Interviewer: The target is a glutathione peroxidase from Bacillota: MSVYDYSVLDKAGKEVGLKEFEGKVLVIANTASKCGFTPQYEGLEALYESFKDQGFSVIAVPANEFLEQEPGTNEEVQSFCKLNYGVTFPVMGKAVVRGEGEIPLFTYLTAQQGFKGFTGEKADFMNSFLNEKFPEFMGDDSIKWNFTKFLINRKGEVIGRFEPTVEPSEMKEAIEAALAE

The starting binder is an antibody Fv, numbered sequentially along each chain: VH: DVQLQESGPSLVKPSQTLSLTCSVTGDSINSPQWSWIRKFPGNRLEYMGYVYLPIYDFYNPSLKSRISITRDTSKNQYYLDLNSVTTEDTATYYCANDIGEYWGQGTLVTVSA VL: DIVLTQSPATLSVTPGNSVSLSCRASQSIVWMFHWYQQKSHESPRLLIKYRDQRTSGIPSRFSGSGSGTDFTLSINSVETEDFGMYFCQQDFNPDITFGGGTKLEIK

Co-folded model of the target and the binder:
């Protein structure tokens, strides 16, 4: 089984199979437009620009279930990403990434790479926030918040999971290693 | 019911630090965004800044060398400190959540010698 | 920085008539656009969030519309309690700004 068995909807609601990205190293991330982590779009774009000619892409999947921080339509999300952050990588249609209605892609991703805790200077706060406001999120491998990133190798295998507290620039060495294989 | 209430001095001398407290009841301030806004004489509103979980803070660039917004979750309060005030900082100061579903009543602070 | 220009600065209206308040952004914005009302001696009140969504408890005579750089707050059949200041706001990124306000007053 690989990520290529799964699909997402594009901005127009049309099904896009992940097999269309076969052979590329991928970063797949759930995203939102009104989140403390939203500036990570800038770092994701920097990774895309640095590596796209080596067979690399980013796939953003906007999601609204984390405090409704993605309230816009698919067209509005596209405009936001382009105008505010100059995003040029694929931004998909909104999807549910945890809970009722969760799309199979994210069920697969979290089954391949479980939650191993938050790291970095924002870890203590994320633990405090989630344990207080969303205790039901803790204790399984589901997506915990906006900007959870998964690294996919050229064979469609999920080889990494990076929680929102990990900046895109911190993923650079892992991406380079995946590209070299 | 969520309620916000500003407290602090109504008169501050130039060059001093203006310190205000926002007390929140009916919800925990351990949620995404808590902000300070001020209204100058003449009805101009200025967004001063917010804290968004400790992962992200925004301070208005015109204030960024002078402003600090902090919180104490054990008291369910968050704070504004504005250093080196001048008479141009005379305004009504409001605390508010997120996109302003709830606002405090506002507190007038006059900066005068 | 995104500058919001509200027009007119003052709008005089007889109760029962309808009005439109304009807010123009210096660059394109999408849905992170809000309208607030502030009556004399009161705190601001969120009327319309995300361009066109009325907040709970806001009468249906208030509506928001627009896209890109041009946004409109419409008030059908103005009532006496509607007089006061109206502000638009955008919150793209951490660059959060208000318009200069429109005063709605009795004619």
């Amino acid at each position: 089984m690989s990520v290529y068995d799964y699909s997402v909807l594009d901005k127009a609601g049309k099904e896009v199979g992940l097999k269309e990205f076969e052979g590329k190293v991928l970063v797949i991330a759930n995203t939102a437009s009104k989140c403390g982590f939203t500036p990570q779009y800038e770092g994701l774009e920097a990774l895309y620009e640095s590596f796209k000619d080596q067979g690399f892409s980013v796939i953003a999947v906007p999601a609204n279930e984390f405090l409704e921080q993605e309230p816009g339509t698919n067209e509005e999300v596209q405009s936001f990403c382009k105008l505010n952050y100059g995003v040029t990588f694929p931004v998909m249609g909104k999807a549910v990434v945890r809970g009722e209605g969760e799309i199979p892609l994210f069920t697969y991703l979290t089954a391949q790479q479980g939650f191993k805790g938050f790291t970095g200077e924002k870890a203590d706060f994320m633990n405090s926030f989630l344990n207080e406001k969303f205790p039901e999120f803790m204790g399984d491998d589901s997506i915990k918040w906006n900007f959870t990133k998964f690294l996919i190798n050229r064979k469609g295998e999920v080889i990494g999971r990076f929680e929102p507290t990990v900046e895109p620039s911190e993923m650079k060495e892992a991406i380079e290693a995946a590209l070299a294989e | 019911d969520v309620q916000l209430q500003e407290s602090g001095p109504s008169l501050v001398k130039p060059s001093q630090t203006l310190s205000l407290t926002c007390s929140v009841t009916g919800d925990s301030i351990n949620s995404p965004q808590w902000s300070w806004i001020r209204k100058f004489p003449g009805n101009r509103l200025e967004y001063m800044g917010y804290v968004y979980l400790p992962i992200y803070d925004f301070y208005n660039p015109s204030l960024k060398s002078r402003i600090s917004i902090t919180r104490d979750t054990s008291k369910n309060q968050y704070y504004l400190d504005l250093n080196s005030v001048t008479t141009e900082d005379t305004a009504t100061y409001y605390c508010a959540n997120d996109i302003g579903e709830y606002w405090g009543q506002g507190t007038l602070v006059t900066v005068s010698a | 920085d995104i500058v919001l220009t509200q027009s007119p600065a003052t709008l005089s209206v007889t109760p029962g008539n309808s009005v439109s308040l304009s807010c123009r952004a210096s660059q394109s914005i999408v849905w992170m656009f809000h309208w607030y009302q502030q009556k004399s001696h009161e705190s601001p009140r969120l009327l319309i969030k995300y361009r066109d969504q009325r907040t709970s408890g806001i009468p249906s005579r208030f509506s928001g519309s627009g896209s890109g750089t041009d946004f409109t707050l419409s008030i059908n059949s103005v009532e006496t309690e509607d007089f006061g200041m109206y502000f638009c706001q955008q919150d793209f990124n951490p660059d959060i700004t208000f318009g200069g306000g429109t005063k709605l007053e009795i004619k």

Where does it sit?

Designer: All structures and outcomes here are computed predictions, with no binding measurements behind them. The heavy chain meets the target around Gly36 and along a helical stretch from Lys122 to Lys133. The light chain covers the target's Pro71 loop and the helix from Glu76 to Asn84. Between them, target Lys34 forms salt bridges with heavy Asp98 and light Asp91.

Interviewer: What happens with heavy asparagine 30 to isoleucine, heavy isoleucine 55 to aspartate and light valine 30 to arginine?

Designer: Predicted affinity is lower, so the start remains the baseline. The antibody cannot be placed reliably, leaving no new contacts to read. Originally, heavy Asn30 meets target Phe129, heavy Ile55 lies against target Gly36, Phe37 and Lys122, and light Val30 touches target Glu76 and Ser79. Putting charges into packed positions may be costly, but no mutation is isolated.

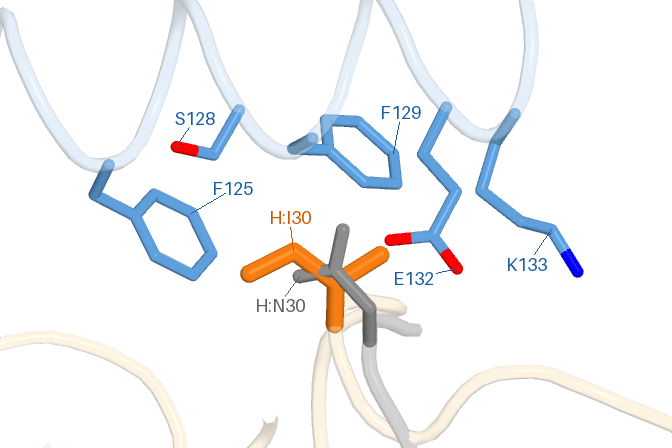
Heavy asparagine 30 to isoleucine, with the old side chain gray, the new one orange, and target residues including Phe129 and Glu132 blue. These views use one predicted model apiece and draw its polar contacts as dashes; the description keeps to bonds found in a majority of the models.

Interviewer: And heavy tyrosine 56 to arginine with light aspartate 91 to glutamate?

Designer: This design has higher predicted affinity and becomes the baseline. Heavy Arg56 keeps the tyrosine's contacts with target Gly36 and Pro39 and adds a hydrogen bond to the backbone of target Cys35. Light Glu91 preserves the salt bridge to target Lys34 with a longer side chain. Either mutation could be responsible.

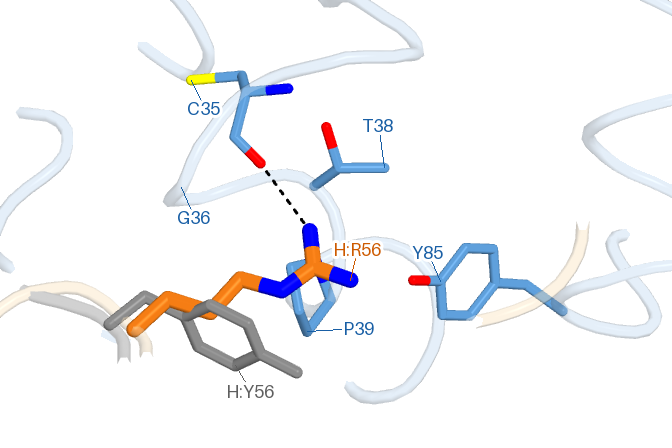
Heavy tyrosine 56 to arginine, beside target Cys35, Gly36 and Pro39.

Interviewer: What about heavy proline 54 to glycine with light glutamine 53 to arginine?

Designer: Predicted affinity is much higher, and both are carried forward. Light Gln53 only grazes target Pro71, whereas arginine rests against it and hydrogen bonds to its backbone. Heavy Gly54 gives up most of the proline's contact with target Lys122 and Phe125, while heavy Asn30 gains hydrogen bonds to target Glu132 and the Ser128 backbone. Glycine's flexibility may let the heavy loops settle, though its share cannot be separated from the arginine's.

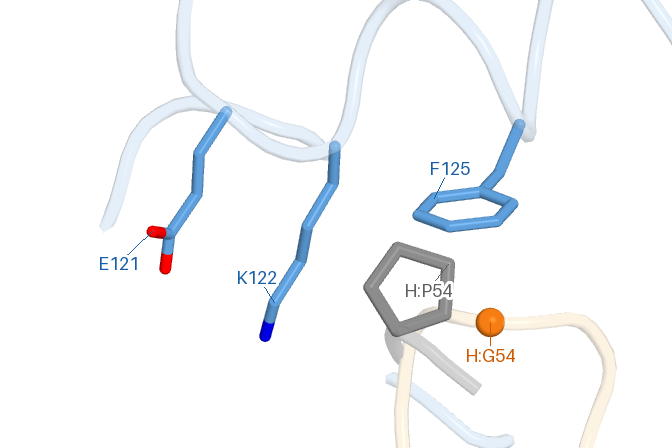
Heavy proline 54 to glycine, near target Glu121, Lys122 and Phe125.

Interviewer: How does heavy leucine 53 to tyrosine fare?

Designer: It gives much lower predicted affinity, so leucine stays. Leucine lies against target Phe129, but the larger tyrosine meets target Phe125 instead, and heavy Asn30 loses its bond to the target's Ser128 backbone. The light chain gains some contacts, apparently without compensating. I infer that leucine's fit against Phe129 matters.

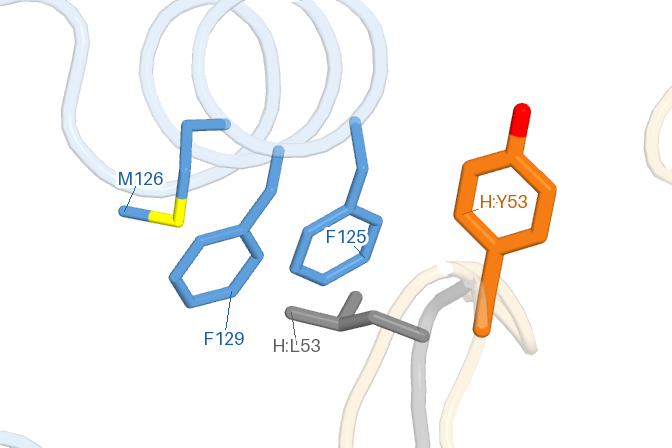
Heavy leucine 53 to tyrosine, with target Phe125, Met126 and Phe129.

Interviewer: And light arginine 51 to serine?

Designer: Predicted affinity is essentially unchanged, and the baseline keeps arginine. Its salt bridge with target Glu76 disappears, and serine finds no lasting partner. That bridge seems to contribute little, perhaps because pairing the charges barely repays the cost of taking them out of water.

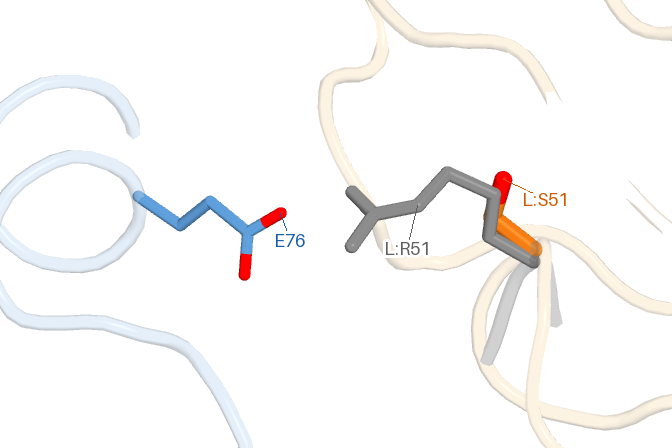
Light arginine 51 to serine, beside target Glu76.

Interviewer: What comes of heavy serine 28 to proline, light tyrosine 50 to tryptophan and light asparagine 93 to serine?

Designer: Together they make predicted affinity much lower, and none is kept. The light contacts change little: position 50 still meets target Lys34 and Pro71, and position 93 still skims target Asn84. Heavy Pro28, however, lacks serine's hydrogen bond to target Glu132, and heavy Asn30 loses its bonds to target Ser128 and Glu132. That disrupted polar network is a plausible cause.

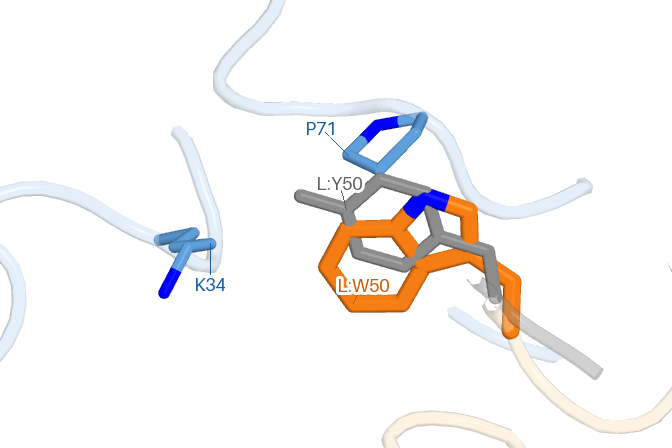
Light tyrosine 50 to tryptophan, with target Lys34 and Pro71.

Interviewer: How about heavy aspartate 27 to glycine with heavy arginine 56 to lysine?

Designer: The pair lowers predicted affinity, and the baseline stands. Lysine touches target Gly36 and Pro39 just as arginine does, but glycine cannot replace the aspartate's salt bridge with target Lys133. The missing charge is the more visible loss, although the lysine may also contribute.

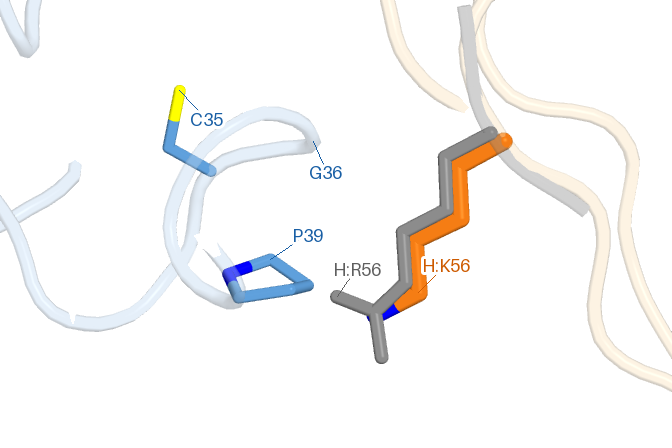
Heavy arginine 56 to lysine, near target Cys35, Gly36 and Pro39.

Interviewer: And heavy asparagine 30 to aspartate with heavy leucine 53 to proline?

Designer: Predicted affinity is far lower, so both are dropped. Heavy Asp30 still bonds to the side chain of target Ser128, but no longer to its backbone or to target Glu132. Aspartate lacks the amide's hydrogen bond donor and may repel the glutamate. Meanwhile heavy Pro53 trades target Phe129 for Phe125, as tyrosine does.

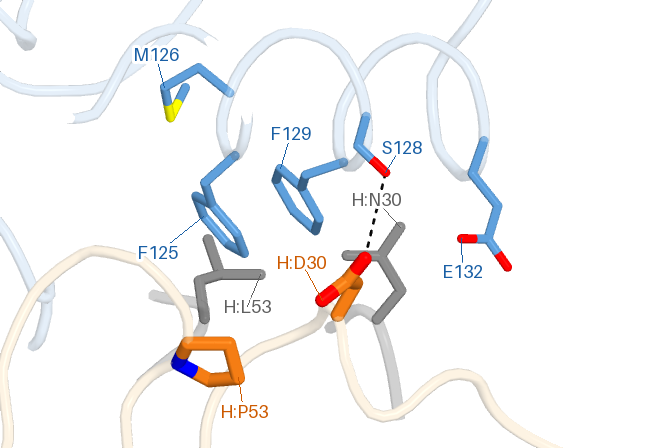
Heavy asparagine 30 to aspartate and leucine 53 to proline, with target Phe125, Ser128, Phe129 and Glu132.

Interviewer: What does light phenylalanine 92 to tyrosine do?

Designer: It leaves predicted affinity about level, and phenylalanine stays. Both rings touch target Leu83 and Asn84. Tyrosine adds a hydrogen bond to the Leu83 backbone, but contact with target Phe80 goes, as does the bond from its own backbone to Asn84. Gains and losses appear to cancel.

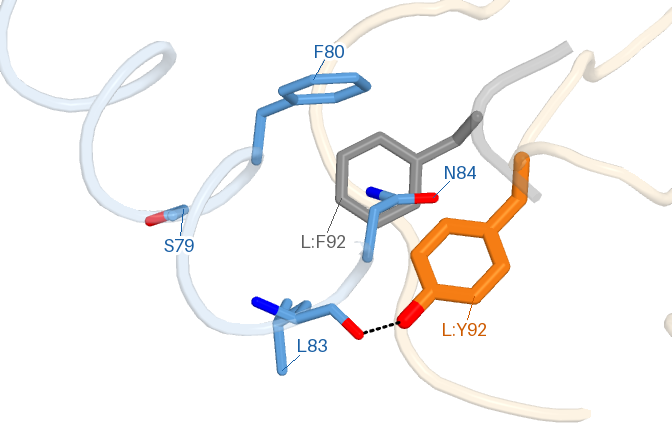
Light phenylalanine 92 to tyrosine, beside target Phe80, Leu83 and Asn84.

Interviewer: What about heavy aspartate 27 to tyrosine with light methionine 32 to asparagine?

Designer: Predicted affinity comes out lower, and neither is kept. The salt bridge to target Lys133 gives way to a glancing touch from tyrosine. Light Met32 reaches target Ser33, Lys34 and Phe80, whereas the shorter, polar asparagine holds none of them steadily. Either loss could explain the result.

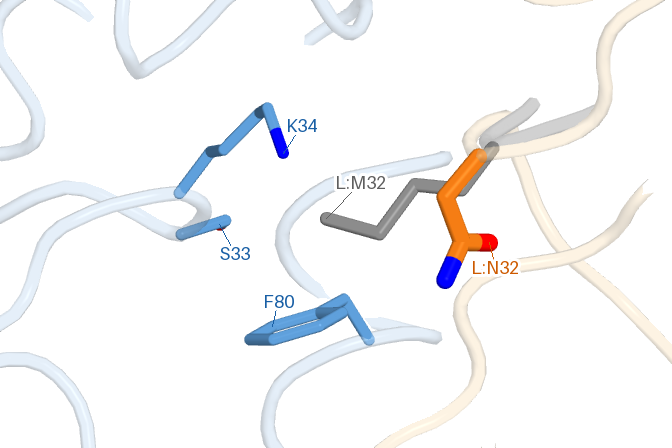
Light methionine 32 to asparagine, with target Ser33, Lys34 and Phe80.

Interviewer: And light tryptophan 31 to phenylalanine?

Designer: Predicted affinity is higher, making this the new baseline. The smaller ring keeps target Pro71, Gly72 and Glu76, leaves Ser33 and Lys34, and picks up Phe80. Light Val30 also reaches target Phe80 and Leu83, although light Phe92 loses Phe80. The likely benefit is a closer fit of this light loop against the helix's hydrophobic face.

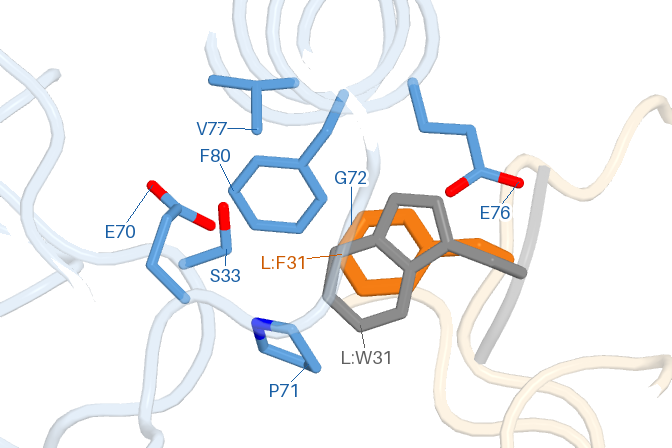
Light tryptophan 31 to phenylalanine, among target Pro71, Gly72, Glu76 and Phe80.

Interviewer: How do heavy tyrosine 52 to leucine and light serine 28 to isoleucine fare?

Designer: They give lower predicted affinity, so the baseline holds. Heavy Tyr52 hydrogen bonds to target Gln69 and the Gly36 backbone, while leucine merely touches Gly36. Neighbouring heavy Leu53 also slips from target Phe129 to Phe125. Light position 28 hardly reaches target Leu83 either way, so I suspect the heavy mutation.

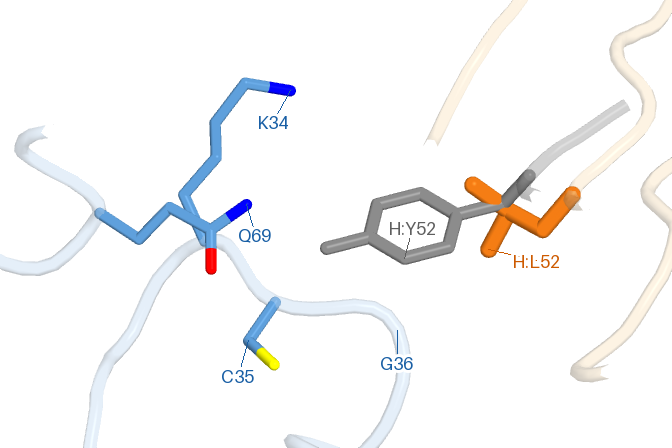
Heavy tyrosine 52 to leucine, near target Cys35, Gly36 and Gln69.

Interviewer: What happens with heavy proline 32 to leucine?

Designer: Predicted affinity is much lower, and proline is retained. Proline contacts target Leu67 and Phe129, but leucine keeps only Leu67. Among other losses, heavy Asn30 lets go of the target's Ser128 backbone, though heavy Gly54 gains a bond to target Lys122. Proline's rigid ring probably shapes the loop to suit this helix.

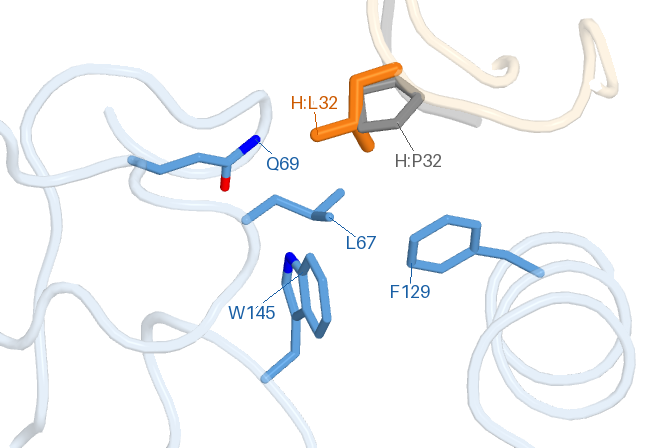
Heavy proline 32 to leucine, with target Leu67, Gln69 and Phe129.

Interviewer: And heavy asparagine 30 to leucine with heavy leucine 53 to isoleucine?

Designer: That design is lower in predicted affinity and is set aside. Heavy Leu30 lies against target Phe125, Phe129 and Glu132, but cannot make the amide's hydrogen bonds. Heavy Ile53 moves from target Phe129 to Phe125, despite differing from leucine only in branching. Added hydrophobic contact does not seem to replace those specific interactions.

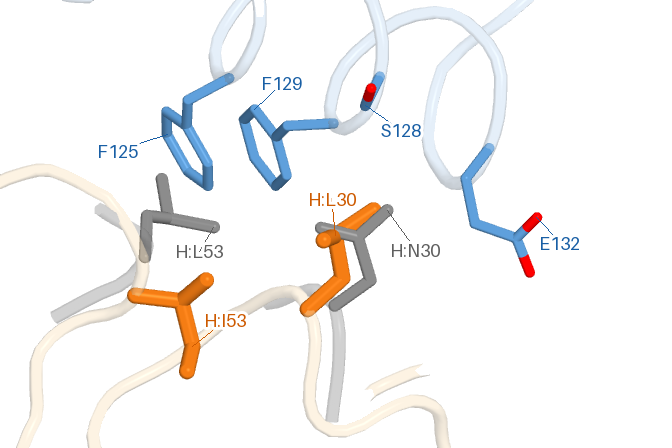
Heavy asparagine 30 to leucine and leucine 53 to isoleucine, beside target Phe125, Ser128, Phe129 and Glu132.

Interviewer: What about heavy tyrosine 52 to arginine, light tyrosine 50 to alanine and light arginine 51 to lysine?

Designer: Predicted affinity is far lower, and the baseline is unchanged. Beforehand, heavy Tyr52 bonds to target Gly36 and Gln69, light Tyr50 covers target Lys34 and Pro71, and light Arg51 pairs with target Glu76. Afterwards no dependable arrangement emerges, so contacts cannot tell us which mutation is responsible.

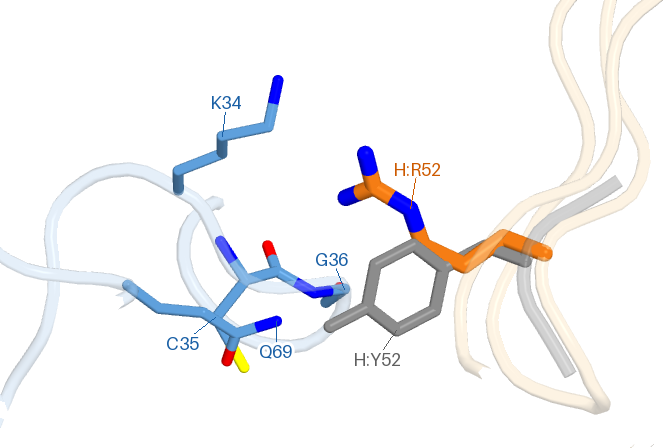
Heavy tyrosine 52 to arginine, with target Lys34, Gly36 and Gln69.

Interviewer: And heavy aspartate 27 to alanine, heavy isoleucine 55 to proline and light valine 30 to asparagine?

Designer: These also give much lower predicted affinity and are discarded. The modelled complex is too uncertain to interpret. In the baseline, heavy Asp27 pairs with target Lys133, heavy Ile55 meets target Phe37, Lys122 and Met126, and light Val30 lies along the target's Phe80 helix. The mutations plausibly disturb all these regions at once.

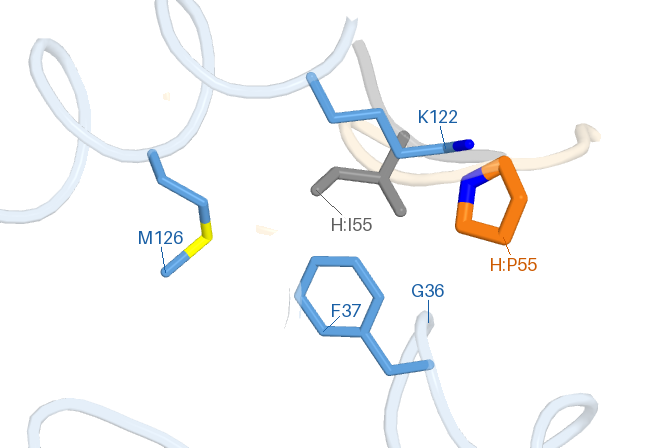
Heavy isoleucine 55 to proline, near target Phe37, Lys122 and Met126.

Interviewer: What comes of heavy tyrosine 52 to aspartate, heavy phenylalanine 58 to valine and light arginine 51 to lysine?

Designer: Predicted affinity is higher, and all three join the baseline. Heavy Asp52 keeps the hydrogen bond to the target's Gly36 backbone while losing the ring's packing and the bond to target Gln69. Light Lys51 preserves the bridge to target Glu76, and heavy position 58 has no persistent target contact either way. Light Phe92 and Asn93 also lose contacts, so the interface does not explain the gain.

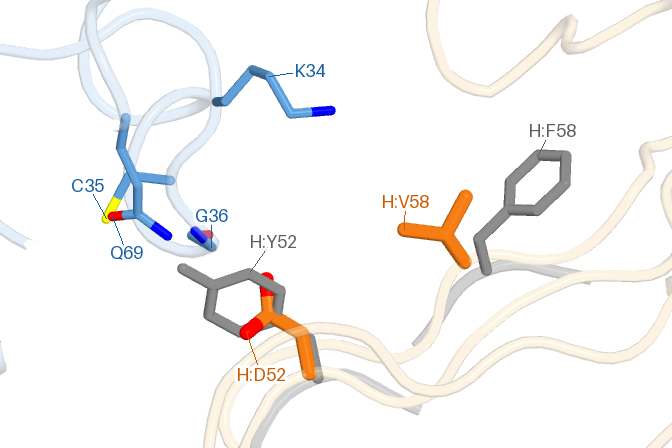
Heavy tyrosine 52 to aspartate and phenylalanine 58 to valine, with target Lys34, Cys35, Gly36 and Gln69.

Interviewer: Which design is best overall?

Designer: That latest baseline, with a confidently modelled interface and much higher predicted affinity than the start. It carries heavy Asp52, Gly54, Arg56 and Val58, and light Phe31, Lys51, Arg53 and Glu91.

Its sequence is: VH: DVQLQESGPSLVKPSQTLSLTCSVTGDSINSPQWSWIRKFPGNRLEYMGYVDLGIRDVYNPSLKSRISITRDTSKNQYYLDLNSVTTEDTATYYCANDIGEYWGQGTLVTVSA VL: DIVLTQSPATLSVTPGNSVSLSCRASQSIVFMFHWYQQKSHESPRLLIKYKDRRTSGIPSRFSGSGSGTDFTLSINSVETEDFGMYFCQQEFNPDITFGGGTKLEIK

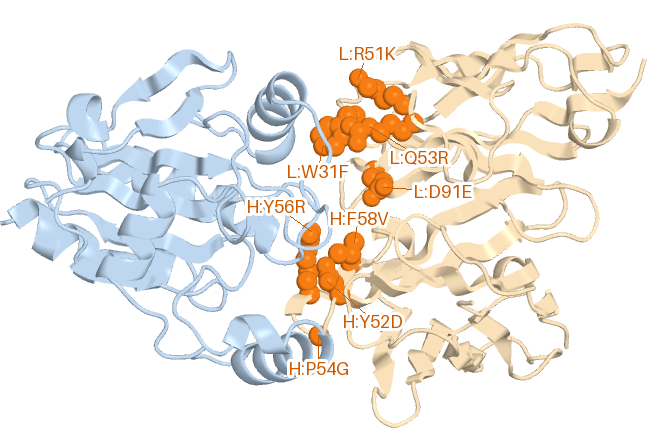
The whole final complex, with the target pale blue, the binder pale orange and side chains that differ from the start as orange spheres.

Interviewer: So what does this target want from a binder?

Designer: Around target Phe129, the predictions favor heavy Leu53 and Pro32, each supported by a single mutation. Combined mutations suggest keeping polar partners alongside: an acid at heavy 27 for target Lys133, serine at heavy 28 for target Glu132, and an amide at heavy 30 for target Ser128 and Glu132.

Around target Gly36, they favor a side chain at heavy 52 that hydrogen bonds to the backbone, with hydrophobic heavy Ile55 nearby. Acids at heavy 98 and light 91 pair with target Lys34, though their necessity is untested. At target Phe80, phenylalanine is preferred to tryptophan at light 31, flanked by nonpolar Val30 and Met32. Heavy Gly54 with light Arg53, and heavy Arg56 with light Glu91, are supported only as pairs.

The predictions disfavor changes that shift heavy 53 off target Phe129 or break heavy Asn30's hydrogen bonds. They are largely indifferent to the salt bridge at light 51 and to an added hydroxyl at light 92.